Biochemist: The target is a flavin reductase family protein from Emcibacteraceae, possibly just one domain, and the binder is an 88-residue minibinder.

Target: MMEKALAGAMRRYASSVSVVSCRDRDGNCYAVTATAVSSVSFDPPSMLVCLNRKTALADVLVKVEEFAINFLNSNQVAVSNDCAGGRKAGERVEAENWNMEGDGTPTLKGAQAVILCRRTENHTYGSHEIFIGDVVDVEIEEKVDPLIYLNGQYGTFSPFPAAE

Starting design: DLDALYELALENGGSMALDQAIGVVETVENGEELTEADVEALENAIAYVENKLDDEETEDPETLEFFLEFFQELLEYVEEQVAEQAAQ

In silico complex, binder last:
């Protein structure tokens, strides 16, 4: 069965964990955990994210233009689990973990990086919507300590030891 | 039934919570050592399914209810196995 074979292959694909966030025109905030995130071009600087069309965030993002991609720190497993379905959609974005004041896009406190994007394109393919956005702003933590997902498990990155 | 769990995960867009639960089922079927990470994976899967069942627009509540009961039973088994391993 091809679906099972692909799922097996993808369990071998190590990913940095992100949370995609946005705000609708009524001021409601949305967040969803995603690993299908990539840079697209640097001319212009642009990002791609694939989201399941059944998520509330995907429905919102086809209507609004601004979203953030928040790269998680290795100590943010709880945020990842909450935004992957462990917490109800309307309860994910809250003041303890998120910068959500005002009418801008909510952004994750303590993230490895926050990339603010303006959606320029979206395309439906199968169960997913592909969003492409131009980069508007970037915030970066100095220490590189990303949350990694591999083979159904969270982990950290450990580079090879330096040559002796 | 592992095939049915894969189909549920695919219908929900490859949810990470369900993907973690698939890993636990495979660990059990292979006779591999269970850990506290496997307990947490099942707890996350249970939370995911419970939240989906609270959504009145859920398309297939009977399948979700089946897996909720399955995960709860599996969690009890895994907790017992982890406790026994720690007592040795």
């Amino acid at each position: 069965m091809m679906e099972k074979a692909l799922a097996g292959a993808m369990r071998r694909y190590a990913s940095s964990v992100s949370v995609v966030s946005c705000r609708d025109r009524d001021g409601n905030c949305y967040a969803v955990t995603a690993t299908a995130v990539s840079s697209v071009s640097f001319d212009p600087p642009s990002m791609l994210v694939c989201l399941n069309r059944k998520t509330a965030l995907a429905d919102v993002l086809v209507k609004v233009e601004e979203f953030a991609i928040n790269f998680l720190n290795s100590n943010q497993v709880a945020v990842s689990n909450d935004c992957a379905g462990g917490r109800k959609a309307g309860e994910r974005v809250e003041a303890e973990n998120w910068n959500m004041e005002g009418d801008g896009t909510p952004t994750l406190k303590g993230a490895q990086a926050v990339i603010l994007c303006r959606r320029t394109e979206n395309h439906t393919y199968g169960s997913h919507e592909i969003f492409i956005g131009d980069v508007v702003d970037v915030e970066i933590e100095e220490k590189v300590d990303p949350l990694i997902y591999l083979n159904g498990q969270y982990g950290t990155f450990s580079p090879f030891p330096a040559a002796e | 039934d592992l095939d049915a769990l894969y189909e549920l995960a695919l219908e929900n867009g490859g949810s990470m919570a369900l993907d973690q639960a698939i890993g636990v089922v495979e660990t059990v079927e292979n006779g591999e050592e269970l850990t506290e990470a496997d307990v947490e994976a099942l707890e996350n899967a249970i939370a995911y399914v419970e939240n989906k069942l609270d959504d009145e627009e859920t398309e297939d509540p009977e399948t979700l209810e089946f897996f909720l009961e399955f995960f709860q039973e599996l969690l009890e088994y895994v907790e017992e196995q982890v406790a026994e391993q720690a007592a040795q």

What is the site like?

Structural biologist: It includes the target's basic K4 and R11, aromatic Y149 and Y154, and a helix-to-loop stretch from N81 to K88. All structures and binding effects here are computed, not measured.

Biochemist: What happens when the binder takes E7R and E11Y in helix 1, with G13T in a loop?

Structural biologist: The predicted effect is negative. E11 had a backbone hydrogen bond to target K54, while E7 and G13 only grazed the target. The variant cannot be placed reliably, so the cause is unclear.

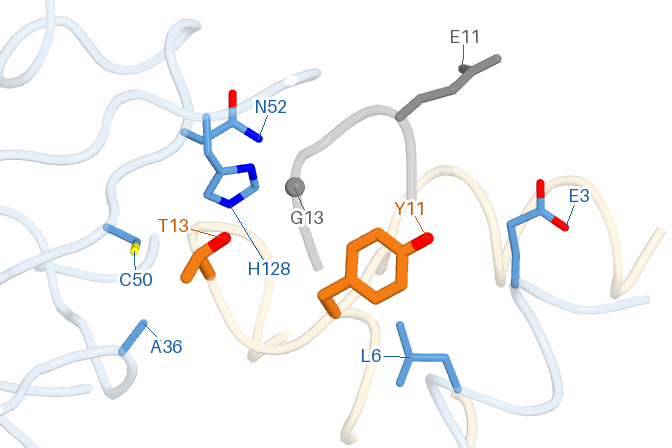
G13T and E11Y overlaid on the earlier pose near target E3, N52 and H128, with old side chains gray, new ones orange and target residues blue. Each close-up shows one of several predicted models, with close polar atoms joined by dashes; some don't hold up in repeat predictions, and the text doesn't count them.

Biochemist: And D19Y in helix 2, D54E in helix 3 and E59P in a loop?

Structural biologist: That step is computed to be unfavorable. The original acids formed salt bridges with target R11, K88 and K54, respectively. Losing such pairings could matter, but the variant's position is too uncertain to tell.

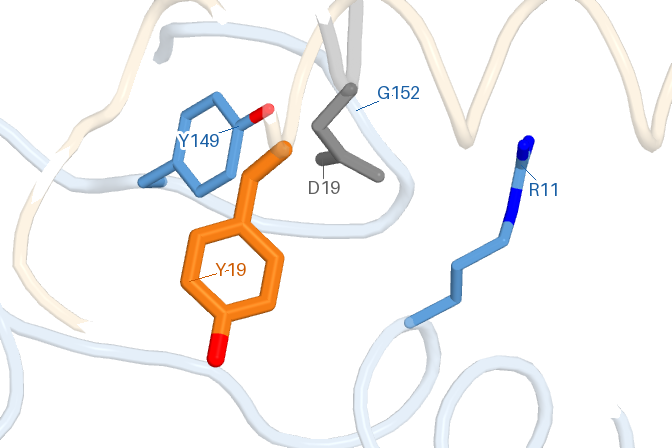
D19Y with target R11, Y149 and G152.

Biochemist: What about G23S in helix 2?

Structural biologist: It is predicted to be helpful and gives a new working design. Glycine hardly reached target R11. Serine hydrogen-bonds to R11 and the N151 backbone and rests against G152, so a small hydroxyl seems to suit this polar spot. Binder Q20 also gains contacts with target N81 and Y154.

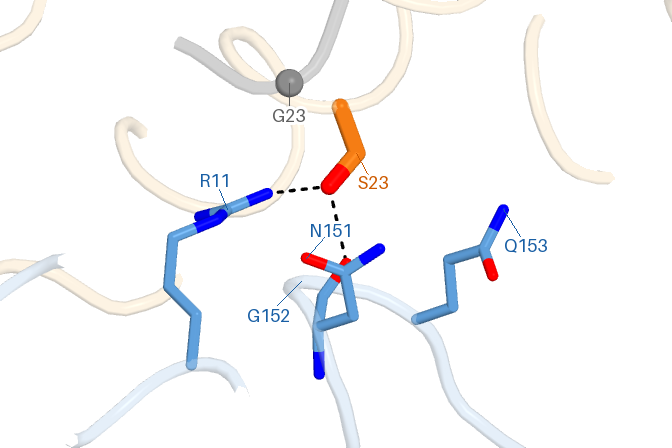
G23S with target R11, N151 and G152.

Biochemist: How does N44F in helix 3 fare?

Structural biologist: It is far superior by the score and joins the working design. Asparagine touched only target N81, whereas the ring also covers A84 and G86, and binder M16 now meets A84. Such small residues probably leave room for a broad, nonpolar face.

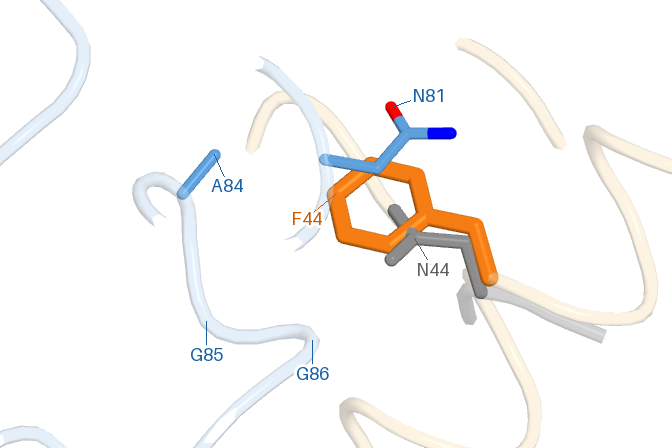
N44F with target N81, A84 and G86.

Biochemist: And N51A, further along that helix?

Structural biologist: It is predicted to be harmful. Asparagine hydrogen-bonded to the backbone of target G85 and G86, which a methyl group cannot do, and that likely explains the drop. Binder A47 also loses touch with G86.

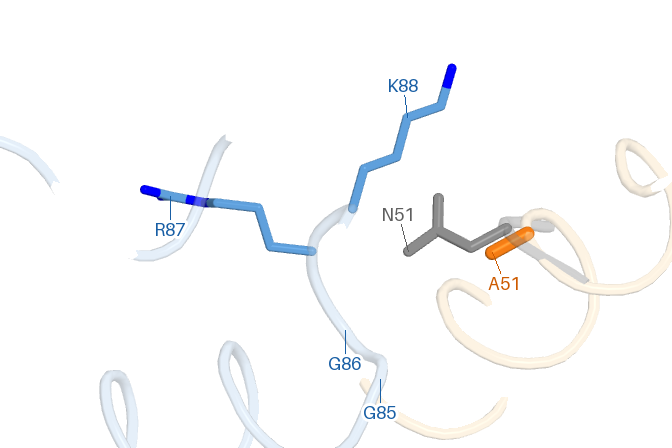
N51A with target G85 and G86.

Biochemist: What does E33I do in its loop?

Structural biologist: The predicted effect is neutral, so E33 stays. Neither side chain keeps contact with the target.

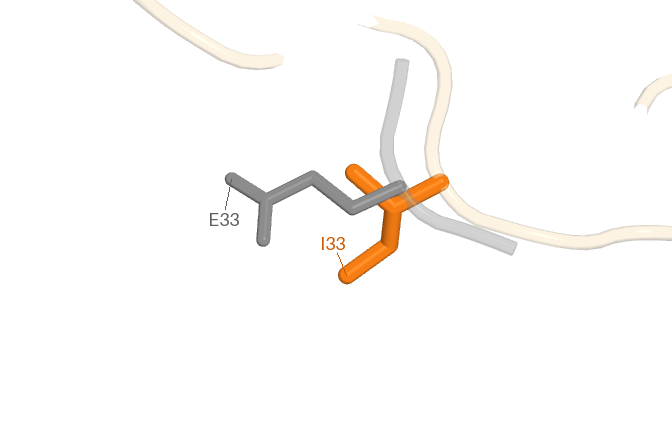
E33I, with no target residue near enough to show.

Biochemist: How about D3G and L10F in helix 1, plus N51D?

Structural biologist: The predicted effect is strongly negative. Glycine loses the salt bridge to target K4, and phenylalanine lies against E3 and A7 instead of E3 and K4. Binder D51 pairs with target K88 but gives up the backbone hydrogen bonds. That echoes N51A, though any of these changes could contribute.

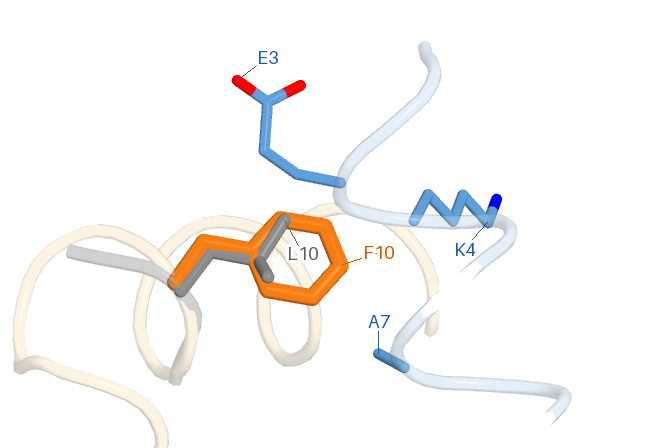
L10F with target E3, K4 and A7.

Biochemist: And D3E, with Q20I and I22D in helix 2?

Structural biologist: The variant is inferior by the score. The longer acid still pairs with target K4, and the new aspartate bridges to R11, which I22 only brushed. Isoleucine at 20 still touches target Y149 and Y154 but loses glutamine's hydrogen bonds to N81 and Y154, possibly outweighing that gain.

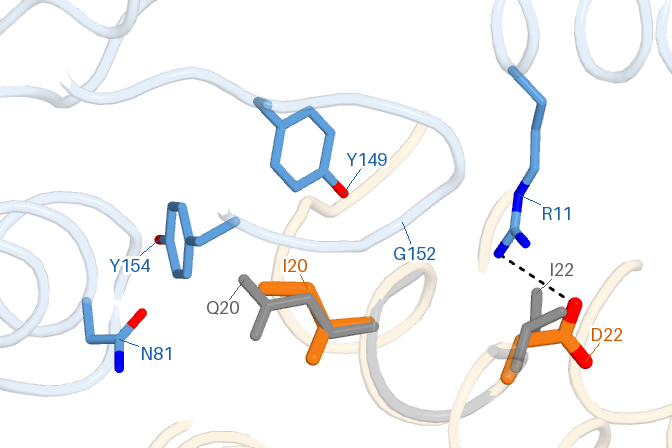
Q20I and I22D with target R11, N81, Y149 and Y154.

Biochemist: What comes of L10W, Q20H and F44H?

Structural biologist: Together they are computed to be highly unfavorable. Tryptophan keeps leucine's contacts, while H20 loses glutamine's hydrogen bonds. H44 hydrogen-bonds to target N81 and A84 but leaves G86. Polar bonds may be a poor substitute for phenylalanine's coverage, although this step cannot isolate that.

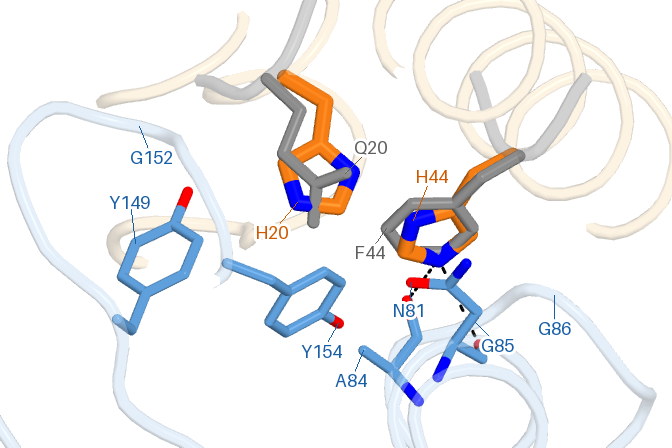
F44H and Q20H with target N81, A84, G86, Y149 and Y154.

Biochemist: What about Y6W in helix 1, G13D and L64F in helix 4?

Structural biologist: The predicted effect is positive, and all three enter the working design. Tyrosine was only skimming target K4 and R11; the larger tryptophan lies against both and A7. Aspartate hydrogen-bonds to target N52 and H128, where glycine had no side chain to offer. Position 64 stays off the interface. The new contacts plausibly help, but no single change can take the credit.

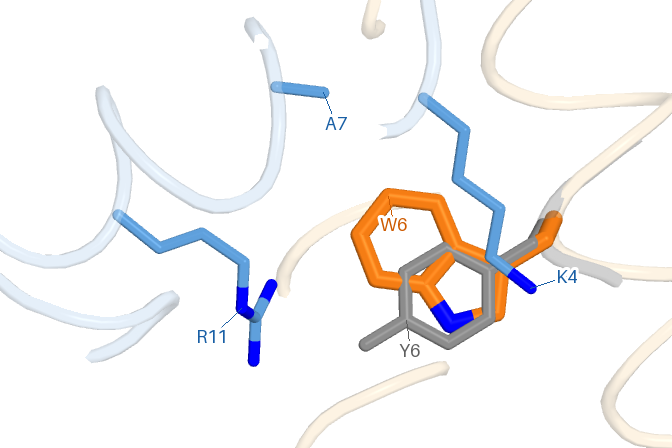
Y6W with target K4, A7 and R11.

Biochemist: And D19G, with F44H and A47S in helix 3?

Structural biologist: That combination is predicted to be harmful. Glycine keeps the backbone bond to target R11 but loses the salt bridge and the hydrogen bond to Y149. Histidine again leaves target G86, which serine touches as alanine did. Either loss might be responsible.

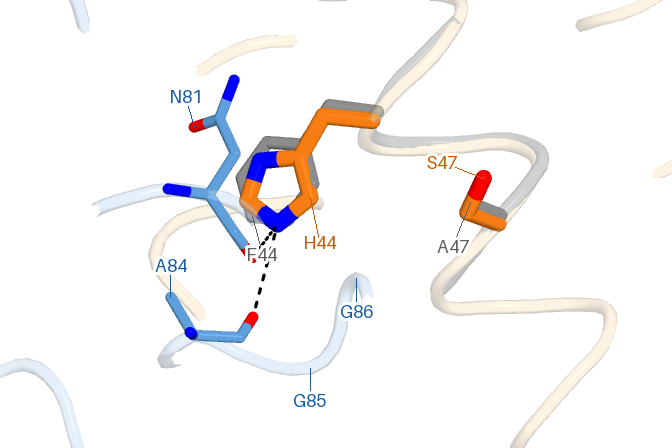
F44H and A47S with target N81, A84 and G86.

Biochemist: Does E7D make a difference?

Structural biologist: It is predicted to be harmless, with no gain, so E7 stays. Neither acid holds a contact with the target.

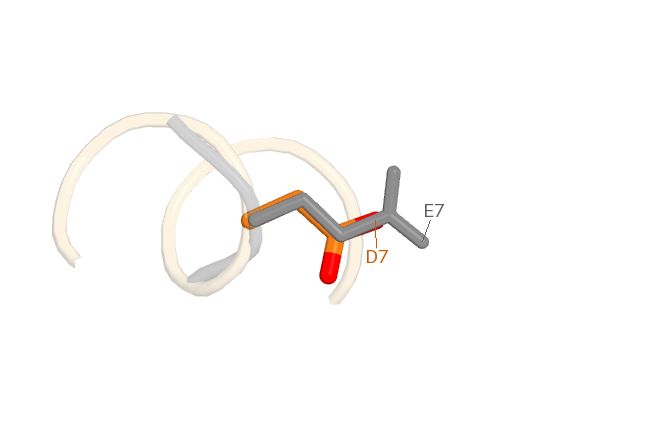
E7D, with no target residue within drawing range.

Biochemist: What does the step with F44Q show?

Structural biologist: It is far inferior by the score. Glutamine touches only target N81, as asparagine did. Binder M16 loses target A84, and binder D19 its backbone bond to R11. As a lone change, it strengthens the inference that this patch prefers a nonpolar ring.

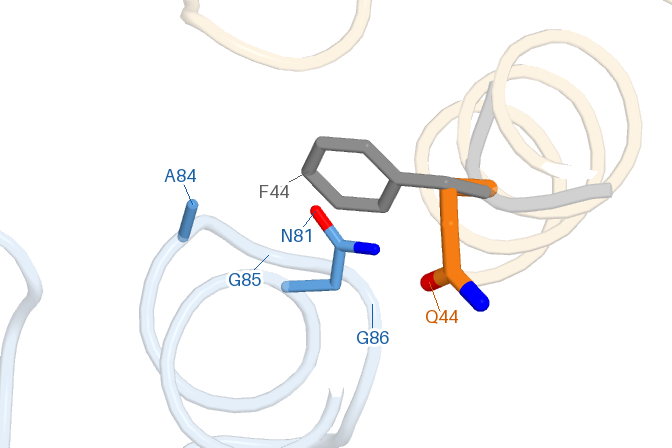
F44Q with target N81, A84 and G86.

Biochemist: And A9Y in helix 1?

Structural biologist: It is computed to be neutral and is not kept. Tyrosine reaches target A7, which alanine did not, but binder D3 loses its salt bridge to K4. The effects may cancel.

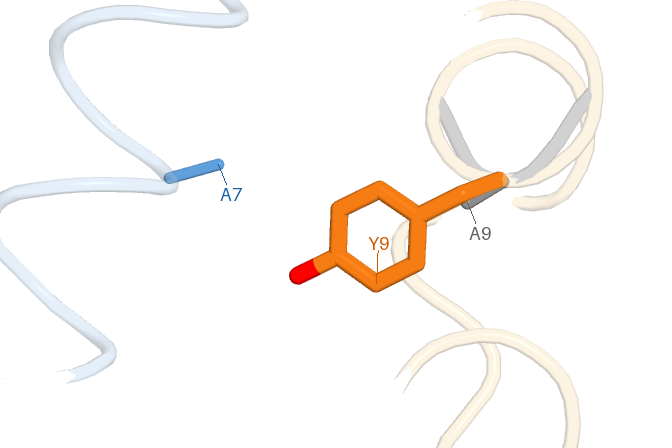
A9Y with target A7.

Biochemist: How does L10V compare?

Structural biologist: It is about level by the score, so leucine stays. Valine meets the same target residues, E3 and K4, suggesting a smaller aliphatic group suffices.

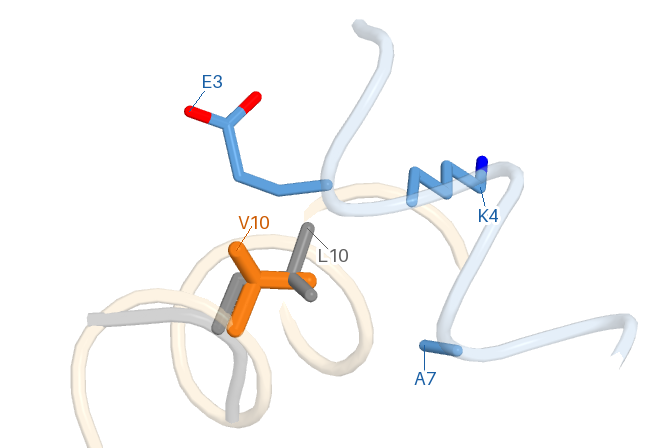
L10V with target E3, K4 and A7.

Biochemist: Which design is best overall?

Structural biologist: The one carrying Y6W, G13D, G23S, N44F and L64F. It is far superior to the start by the score, with a confidently predicted interface.

Final design: DLDALWELALENDGSMALDQAISVVETVENGEELTEADVEALEFAIAYVENKLDDEETEDPETFEFFLEFFQELLEYVEEQVAEQAAQ

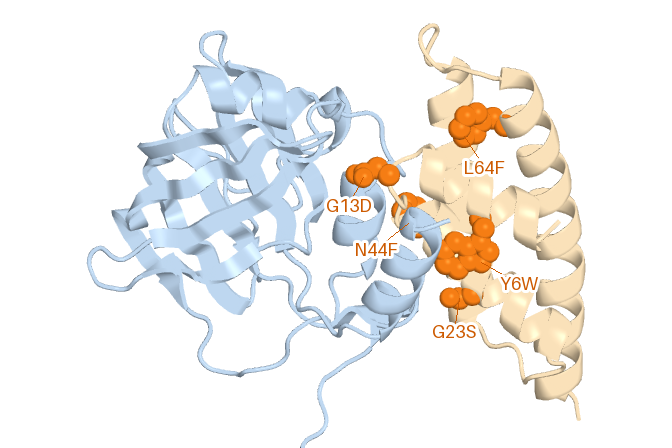
The final complex, with target pale blue, binder pale orange and changed side chains as orange spheres.

Biochemist: So what does this target want from a binder?

Structural biologist: The predictions most clearly favor phenylalanine at binder position 44, over target N81, A84 and G86. They also favor serine at 23 beside target R11, and asparagine at 51 for the backbone of target G85 and G86.

Evidence from combined changes supports tryptophan at 6, aspartate at 13 and 19, and glutamine at 20. Binder M16, never varied, provides nonpolar contact with the target's tyrosines, while binder D3, E26 and D54 pair with target K4, R11 and K88.

The predictions argue against polar side chains at 44 and against losing the backbone hydrogen bonds at 51. Changes away from the interface, like E33I and E7D, offer no computed gain.